User: The target is a STAS/SEC14 domain-containing protein from Paenibacillaceae.

Target sequence: MFKIEYFPAKNRVVCTVESITMDEVSSYQKEYTEAMKKVKPGFTGLTDLSKGKLFTQEVAVALAPLGEMSVEKGLTKWAYYTGSAVSKMQMKRMFGDIVVSFEKLEDAEAYLNS

Starting antibody Fv, numbered sequentially along each chain: VH: QVQLQESGPGLVKPSETLSLTCTVSGFPIIFFYIHWVRQAPGKGLEWLGVIQASGKTNYNTPFTSRLTISVDTSKNQFSLKLSSVTAADTAVYYCARGYLLAISHWGQGTLVTVSS VL: EIVLTQSPDFQSVTPKEKVTITCRASQSEFFALHWYQQKPDQSPKLLIKHATTLQSGIPSRFSGSGSGTDFTLTINSLEAEDAATYYCQQGAETPVTFGQGTKLEIK

Structure prediction before any mutation:
């Protein structure tokens, strides 16, 4: 269960994720690609994982191409809002320093606005 | 345009330290890993290690005692040092850009010969 | 460490024929397999990323397939310029590993 929204005023994509299963990867990729048609160079992104479960490594590997697509479309910053220190550690373990994650939403927003 | 350019001495004496620089441009380094890969003459590709813009590294196991990879983010420069070299370290050395571990763009490579 | 084994090591091929190169991984890596072309005295060039995705600017005669442990690079109508060495690469974990290479020559 996920939702991908583009907010033109902030030039920002927001991905709200409760879960993504391998069966949902194709649908997620399709919706994300549609959002990339709307963004302008210099856009920012936020993934809200605060009510979700961590991706499996299998899903994370399958979704990795979307990160490269985003950079090609002019992504400047991406923040993950995890809602917990445990989820933040697990995101960093899975993705390393490419992932910038925050326990609190306001900290994620401050990073994206800086 | 994405650019990666290796530079450094082409000749290094045995037992000395091989030192190379990779200068990059045309992309935000915070989103990419920089890999170092080498290729001995007539041989296949050998991955040496990777660095993130934060300075975090991962080295291939045979090189953990001899290899240092570093970054100067203010100059968009990455460095490789390989100590105690032998003739077996003669190779073309590449720096390359990857999104995580998916390598997409390669420098032109620089030949380093280890010879007395 | 994930070992990648390519087959064949070498193939002499006729222009316009279909060429298939395989890469077998010692552990499952799902879609984290990439294919490169390297011509003499040149840097490797990415052809296929994530097992099946054709890199921008690469001719459509190149395609990739497979997942898990068994992967294939296909050249559907070989051209003379395709004479090169081809490598598979896994990006599922460090250390990053490459296959031993497959050299294609034109008859």
């Amino acid at each position: 269960m996920f939702k991908i929204e583009y907010f033109p005023a902030k030039n920002r994509v927001v991905c709200t994720v409760e879960s993504i299963t391998m069966d949902e990867v194709s649908s997620y990729q399709k919706e994300y690609t549609e959002a990339m048609k709307k963004v302008k160079p210099g856009f920012t992104g936020l993934t809200d994982l605060s009510k979700g479960k961590l991706f499996t490594q299998e899903v994370a590997v399958a979704l990795a191409p979307l990160g490269e697509m985003s950079v090609e479309k002019g992504l400047t910053k991406w923040a993950y809002y995890t809602g917990s220190a445990v989820s933040k550690m697990q995101m960093k373990r899975m993705f390393g320093d490419i992932v910038v994650s925050f326990e609190k939403l306001e900290d994620a927003e401050a990073y994206l606005n800086s | 345009q994405v650019q990666l350019q290796e530079s450094g001495p082409g000749l290094v004496k045995p037992s000395e330290t091989l030192s190379l620089t990779c200068t990059v441009s045309g992309f935000p380094i915070i989103f990419f890993y920089i890999h170092w890969v080498r290729q001995a003459p007539g041989k296949g590709l050998e991955w040496l290690g990777v660095i993130q813009a934060s300075g975090k590294t991962n080295y291939n196991t045979p090189f953990t005692s001899r290899l240092t990879i570093s970054v100067d983010t203010s100059k968009n420069q990455f460095s490789l040092k390989l100590s105690s070299v032998t003739a077996a370290d003669t190779a073309v050395y590449y720096c390359a850009r990857g999104y995580l571990l998916a390598i997409s763009h390669w420098g032109q490579g620089t030949l380093v010969t280890v010879s007395s | 460490e994930i070992v990648l084994t390519q087959s064949p090591d070498f193939q002499s091929v006729t222009p316009k024929e279909k060429v298939t190169i395989t890469c077998r991984a010692s552990q499952s890596e799902f879609f984290a397999l990439h294919w490169y072309q390297q011509k003499p005295d040149q840097s490797p060039k990415l052809l296929i990323k994530h097992a099946t995705t054709l890199q921008s600017g690469i001719p459509s005669r190149f395609s990739g397939s497979g997942s898990g442990t068994d992967f294939t690079l296909t050249i559907n109508s070989l051209e003379a310029e395709d004479a090169a060495t081809y490598y598979c690469q896994q990006g599922a974990e460090t250390p990053v590993t490459f296959g031993q290479g497959t050299k294609l020559e034109i008859k």

Expert: All structures and binding effects here are computed predictions, not measurements.

User: What does heavy S104H do?

Expert: It is predicted to be deleterious. Heavy Ser104, in CDR-H3, only grazes target Glu68. The mutant has no reliable binding pose, so the cause is uncertain, though histidine may be too bulky here.

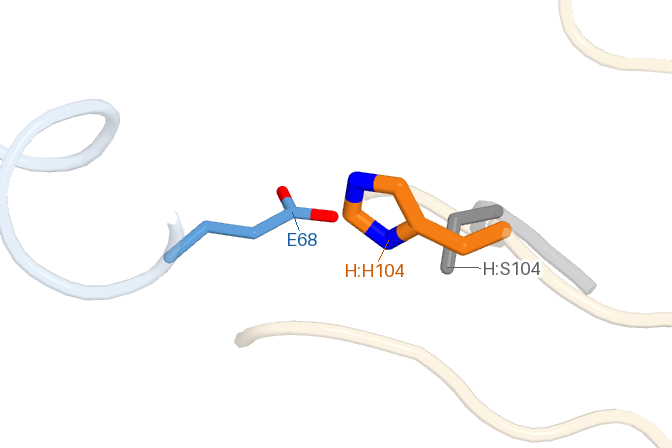
Heavy S104H is overlaid on the baseline pose, with the old side chain gray, the new one orange and target Glu68 blue. Each close-up shows one of several predicted models, with close polar atoms joined by dashes; only those that persist from model to model count as bonds in the text.

User: What about heavy Y33N + light F30P?

Expert: Predicted binding is reduced. Heavy Tyr33, in CDR-H1, hydrogen-bonds to the backbone of target Phe95 and lies against target Ile98, while light Phe30, in CDR-L1, meets target Glu58. The mutant loses both rings and cannot be placed confidently. Either mutation could be responsible.

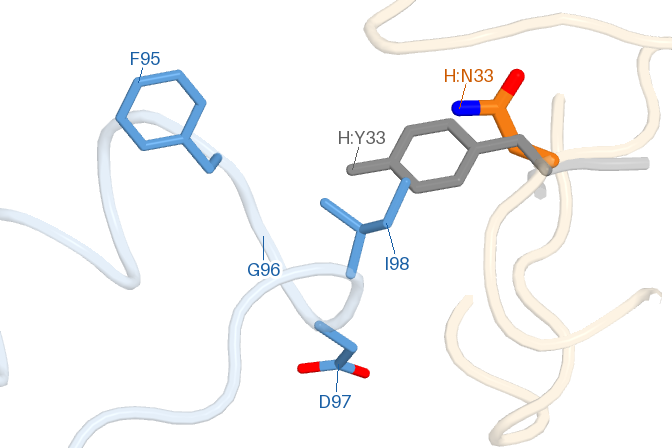
Heavy Y33N is shown beside target Phe95, Gly96, Asp97 and Ile98.

User: And heavy Y99L?

Expert: This mutant ranks worse. Heavy Tyr99, in CDR-H3, spans target Ala64, Gly67, Glu68 and Ile98. Small helix residues like alanine and glycine leave a flat surface that probably suits a ring better than a branched leucine, although the mutant's own pose is unresolved.

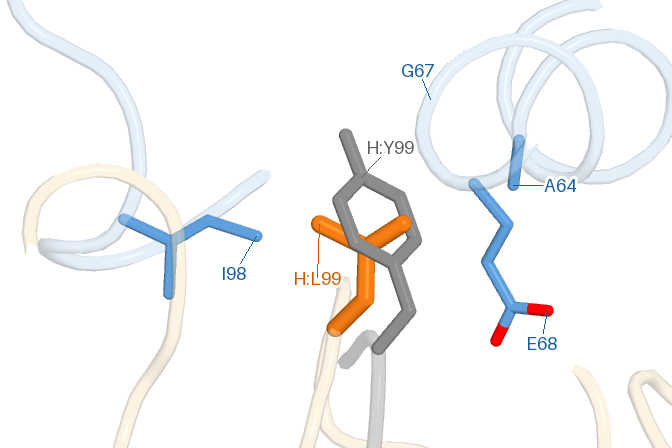
Heavy Y99L appears with target Ala64, Gly67, Glu68 and Ile98.

User: How does heavy F31M fare?

Expert: Predicted affinity is lower. Heavy Phe31, in CDR-H1, rests on target Val71, Leu75 and Thr76, where a helix gives way to a loop. No dependable pose emerges with flexible methionine, suggesting that hydrophobicity alone is not enough.

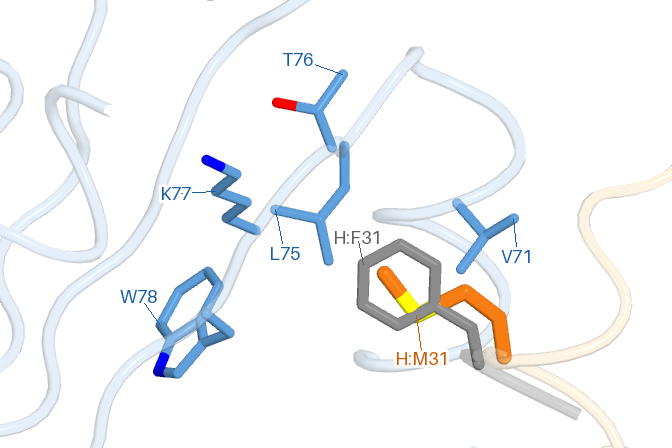
Heavy F31M is drawn near target Val71, Leu75 and Thr76.

User: What happens with heavy Y33H?

Expert: It ranks worse, with an uncertain binding mode. Histidine keeps a ring but is shorter and more polar than tyrosine, so it may be unable to both reach the backbone of target Phe95 and cover target Ile98.

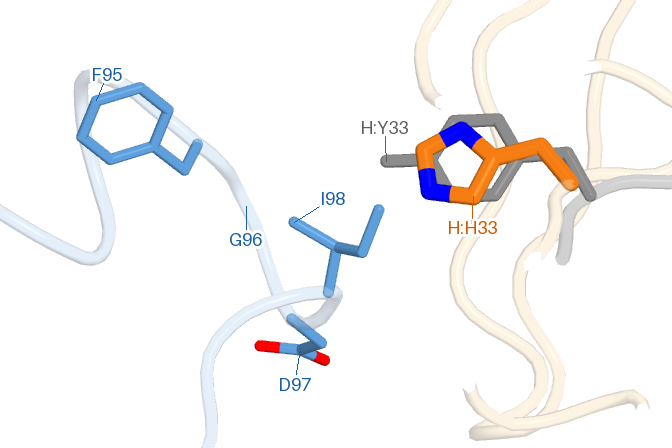
Heavy Y33H is shown with the target loop from Phe95 to Ile98.

User: And heavy F32M?

Expert: The mutation is predicted to be deleterious. Heavy Phe32, in CDR-H1, leans on target Val71. Methionine's contacts cannot be assigned with confidence, but a rigid ring may support that packing better.

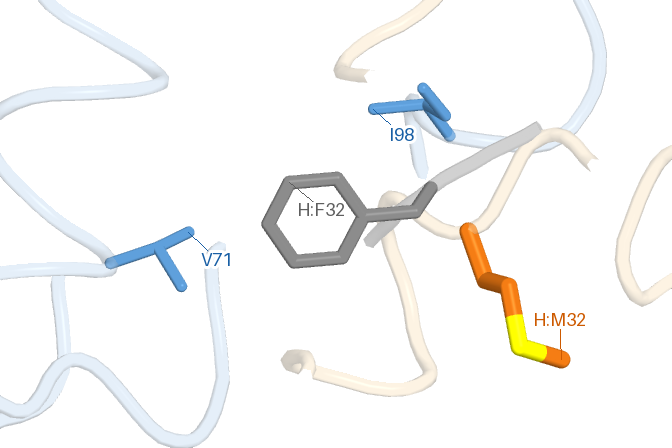
Heavy F32M is overlaid on the baseline pose near target Val71 and Ile98.

User: What about light F30H + light K49D?

Expert: Predicted binding is reduced. In the baseline, light Phe30 touches target Glu58, and light Lys49, a framework residue, forms a salt bridge with target Glu68. Aspartate could turn that attraction into repulsion, but the mutant lacks a trustworthy pose and the two effects cannot be separated.

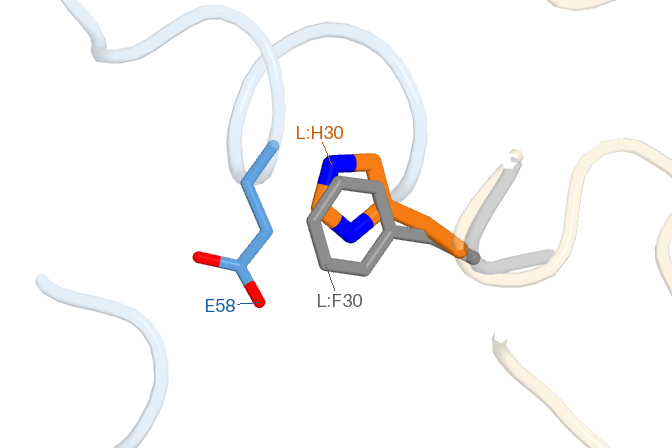
Light F30H is overlaid on the baseline pose beside target Glu58.

User: What does heavy P28L do?

Expert: It ranks worse, so the starting design remains the baseline. Heavy Pro28, in CDR-H1, contacts target Val71, whereas the leucine mutant cannot be positioned reliably. Proline's constrained backbone may help shape the loop.

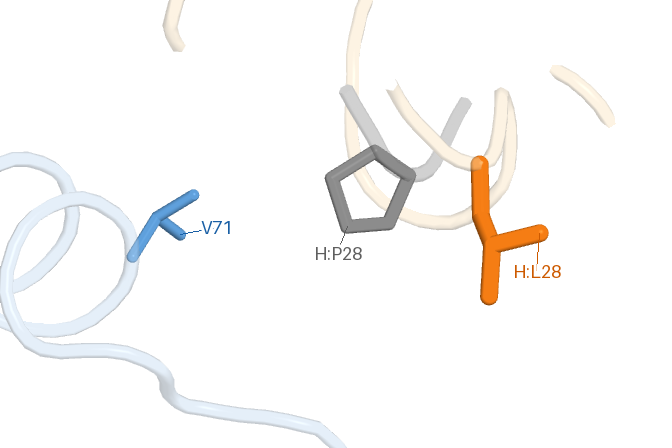
Heavy P28L is overlaid on the baseline pose next to target Val71.

User: And heavy F32Y + light F30V?

Expert: Predicted binding is improved, and this mutant becomes the baseline. Heavy Tyr32 keeps a ring against target Val71 while adding a hydroxyl. Light Val30 gives up the contact with target Glu58 and makes no lasting replacement, but neighbouring light Phe31 gains one with target Val61. This comparison alone cannot say which mutation helps.

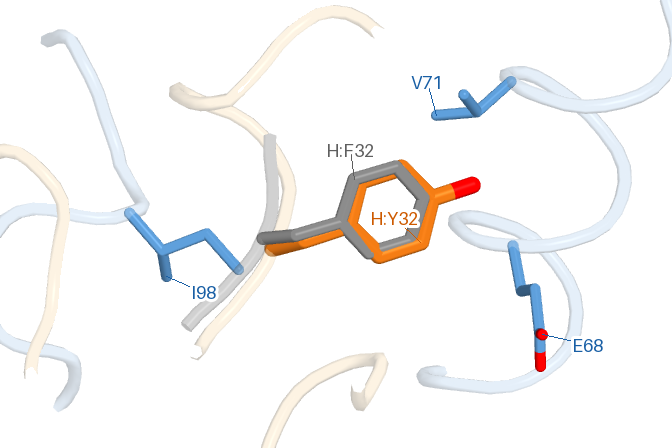
Heavy F32Y appears with target Glu68, Val71 and Ile98.

User: What does light F31T do on this baseline?

Expert: Predicted affinity is lower. Light Phe31, in CDR-L1, covers target Glu58 and Val61 here, and the threonine mutant has no convincing pose. With valine at light position 30, the loop may have too little bulk left against this helix.

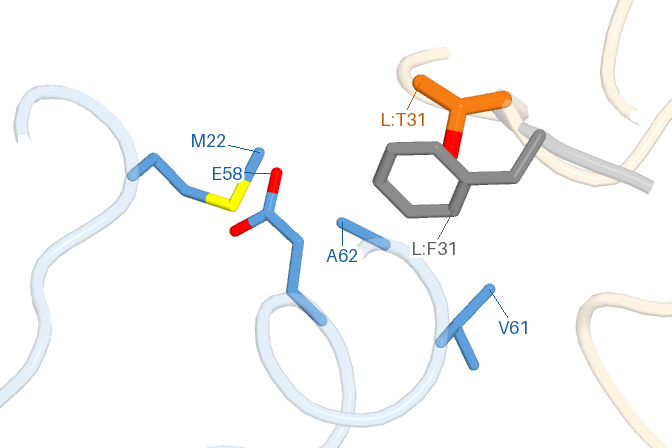
Light F31T is shown with target Met22, Glu58, Val61 and Ala62.

User: How about light V30F?

Expert: The reversion ranks better and is carried forward. Light Phe30 regains target Glu58, perhaps because it reaches farther than valine, although heavy Pro28 loses target Val71 and light Phe31 loses target Val61. The baseline now differs from the start only by heavy F32Y, which isolates that mutation as a predicted benefit. Its unchanged contact with target Val71 does not explain why.

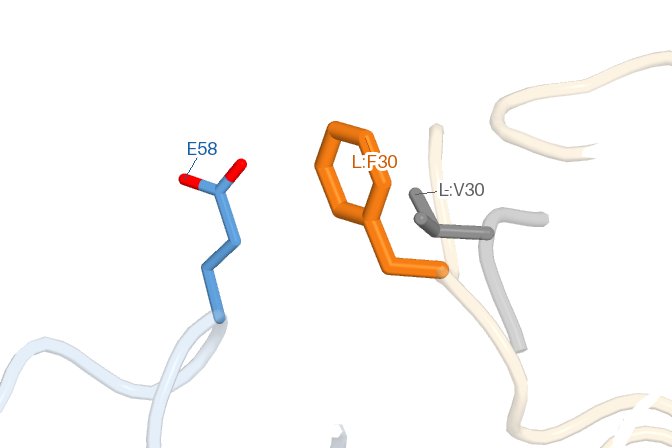
Light V30F is drawn beside target Glu58.

User: And heavy F31V?

Expert: Predicted binding is greatly reduced. The mutant's pose is unresolved, but valine is probably too short to bridge target Val71, Leu75 and Thr76 as phenylalanine does. Together with the methionine result, this suggests a need for a broad ring.

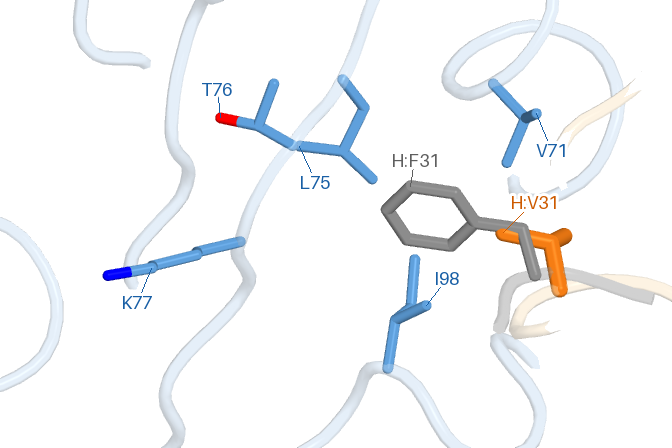
Heavy F31V appears near target Val71, Leu75 and Thr76.

User: What does light F31T do with light Phe30 present?

Expert: Here it is predicted to be beneficial, and it joins the baseline. Light Phe31 rests on target Ala62 in this background, while threonine just brushes target Val61. Light Phe30 now spreads across target Gln57, Glu58 and Val61, so a smaller neighbour may let that ring settle. The same mutation ranks worse beside light Val30, so its value depends on the adjacent residue.

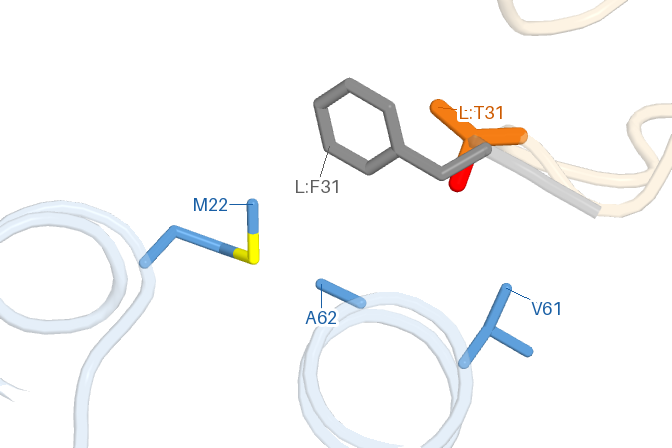
Light F31T is shown with target Met22, Val61 and Ala62.

User: What about light F30R?

Expert: It ranks far worse. Where light Phe30 covers target Gln57, Glu58 and Val61, arginine retains only Glu58, with no predicted salt bridge. An opposite charge apparently does not make up for the ring's wider packing.

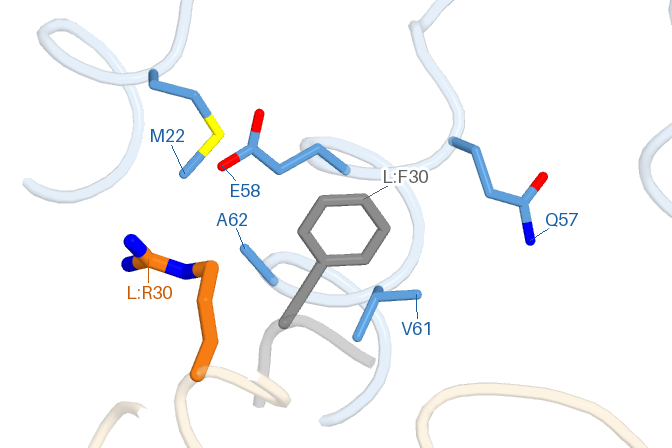
Light F30R is drawn near target Gln57, Glu58 and Val61.

User: And light A92L?

Expert: Predicted affinity is higher, and the mutation is kept. Light Ala92, in CDR-L3, hardly reaches target Gln57, whereas leucine sits against it. The longer side chain plausibly fills space there, since even a polar glutamine offers carbon atoms for packing.

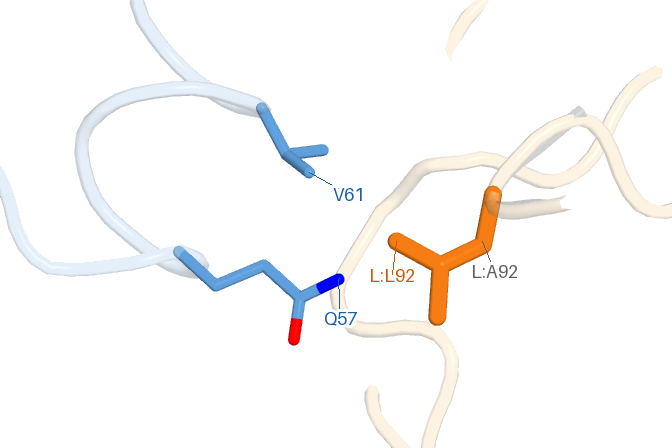
Light A92L appears with target Gln57 and Val61.

User: Which design ranks best overall?

Expert: The mutant carrying heavy F32Y + light F31T + light A92L ranks best, far better than the start, and its interface is predicted with confidence.

Its sequence: VH: QVQLQESGPGLVKPSETLSLTCTVSGFPIIFYYIHWVRQAPGKGLEWLGVIQASGKTNYNTPFTSRLTISVDTSKNQFSLKLSSVTAADTAVYYCARGYLLAISHWGQGTLVTVSS VL: EIVLTQSPDFQSVTPKEKVTITCRASQSEFTALHWYQQKPDQSPKLLIKHATTLQSGIPSRFSGSGSGTDFTLTINSLEAEDAATYYCQQGLETPVTFGQGTKLEIK

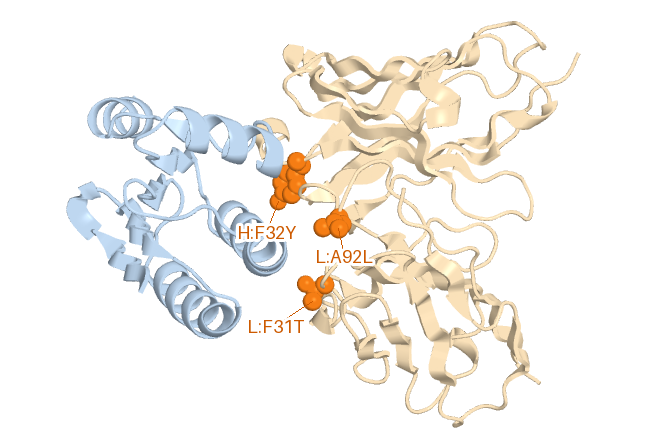
The whole complex shows the target in pale blue and the antibody in pale orange, with heavy Tyr32, light Thr31 and light Leu92 as orange spheres.

User: What does this target want from a binder?

Expert: The predictions favor aromatic rings laid across its helical surface and nearby loops. On the heavy chain, Phe31 covers target Val71, Leu75 and Thr76, Tyr32 meets target Val71, Tyr33 rests on target Ile98, and Tyr99 spans target Gly67, Glu68 and Ile98. On the light chain, they favor Phe30 against target Gln57, Glu58 and Val61, a small threonine beside it, and leucine at position 92 to reach target Gln57.

Other modelled contacts are untested by mutation. Heavy Leu100 lies against target Phe95 and Ile98, heavy Gln52 and Ser54 hydrogen-bond to target Asp97, and light His50 touches target Pro65.

The predictions argue against replacing the heavy-chain rings with smaller or more flexible side chains, and against leucine at heavy 28, histidine at heavy 104 or arginine at light 30. They also disfavor removing the rings at both light 30 and 31: threonine at 31 is favored only with the neighbouring phenylalanine in place.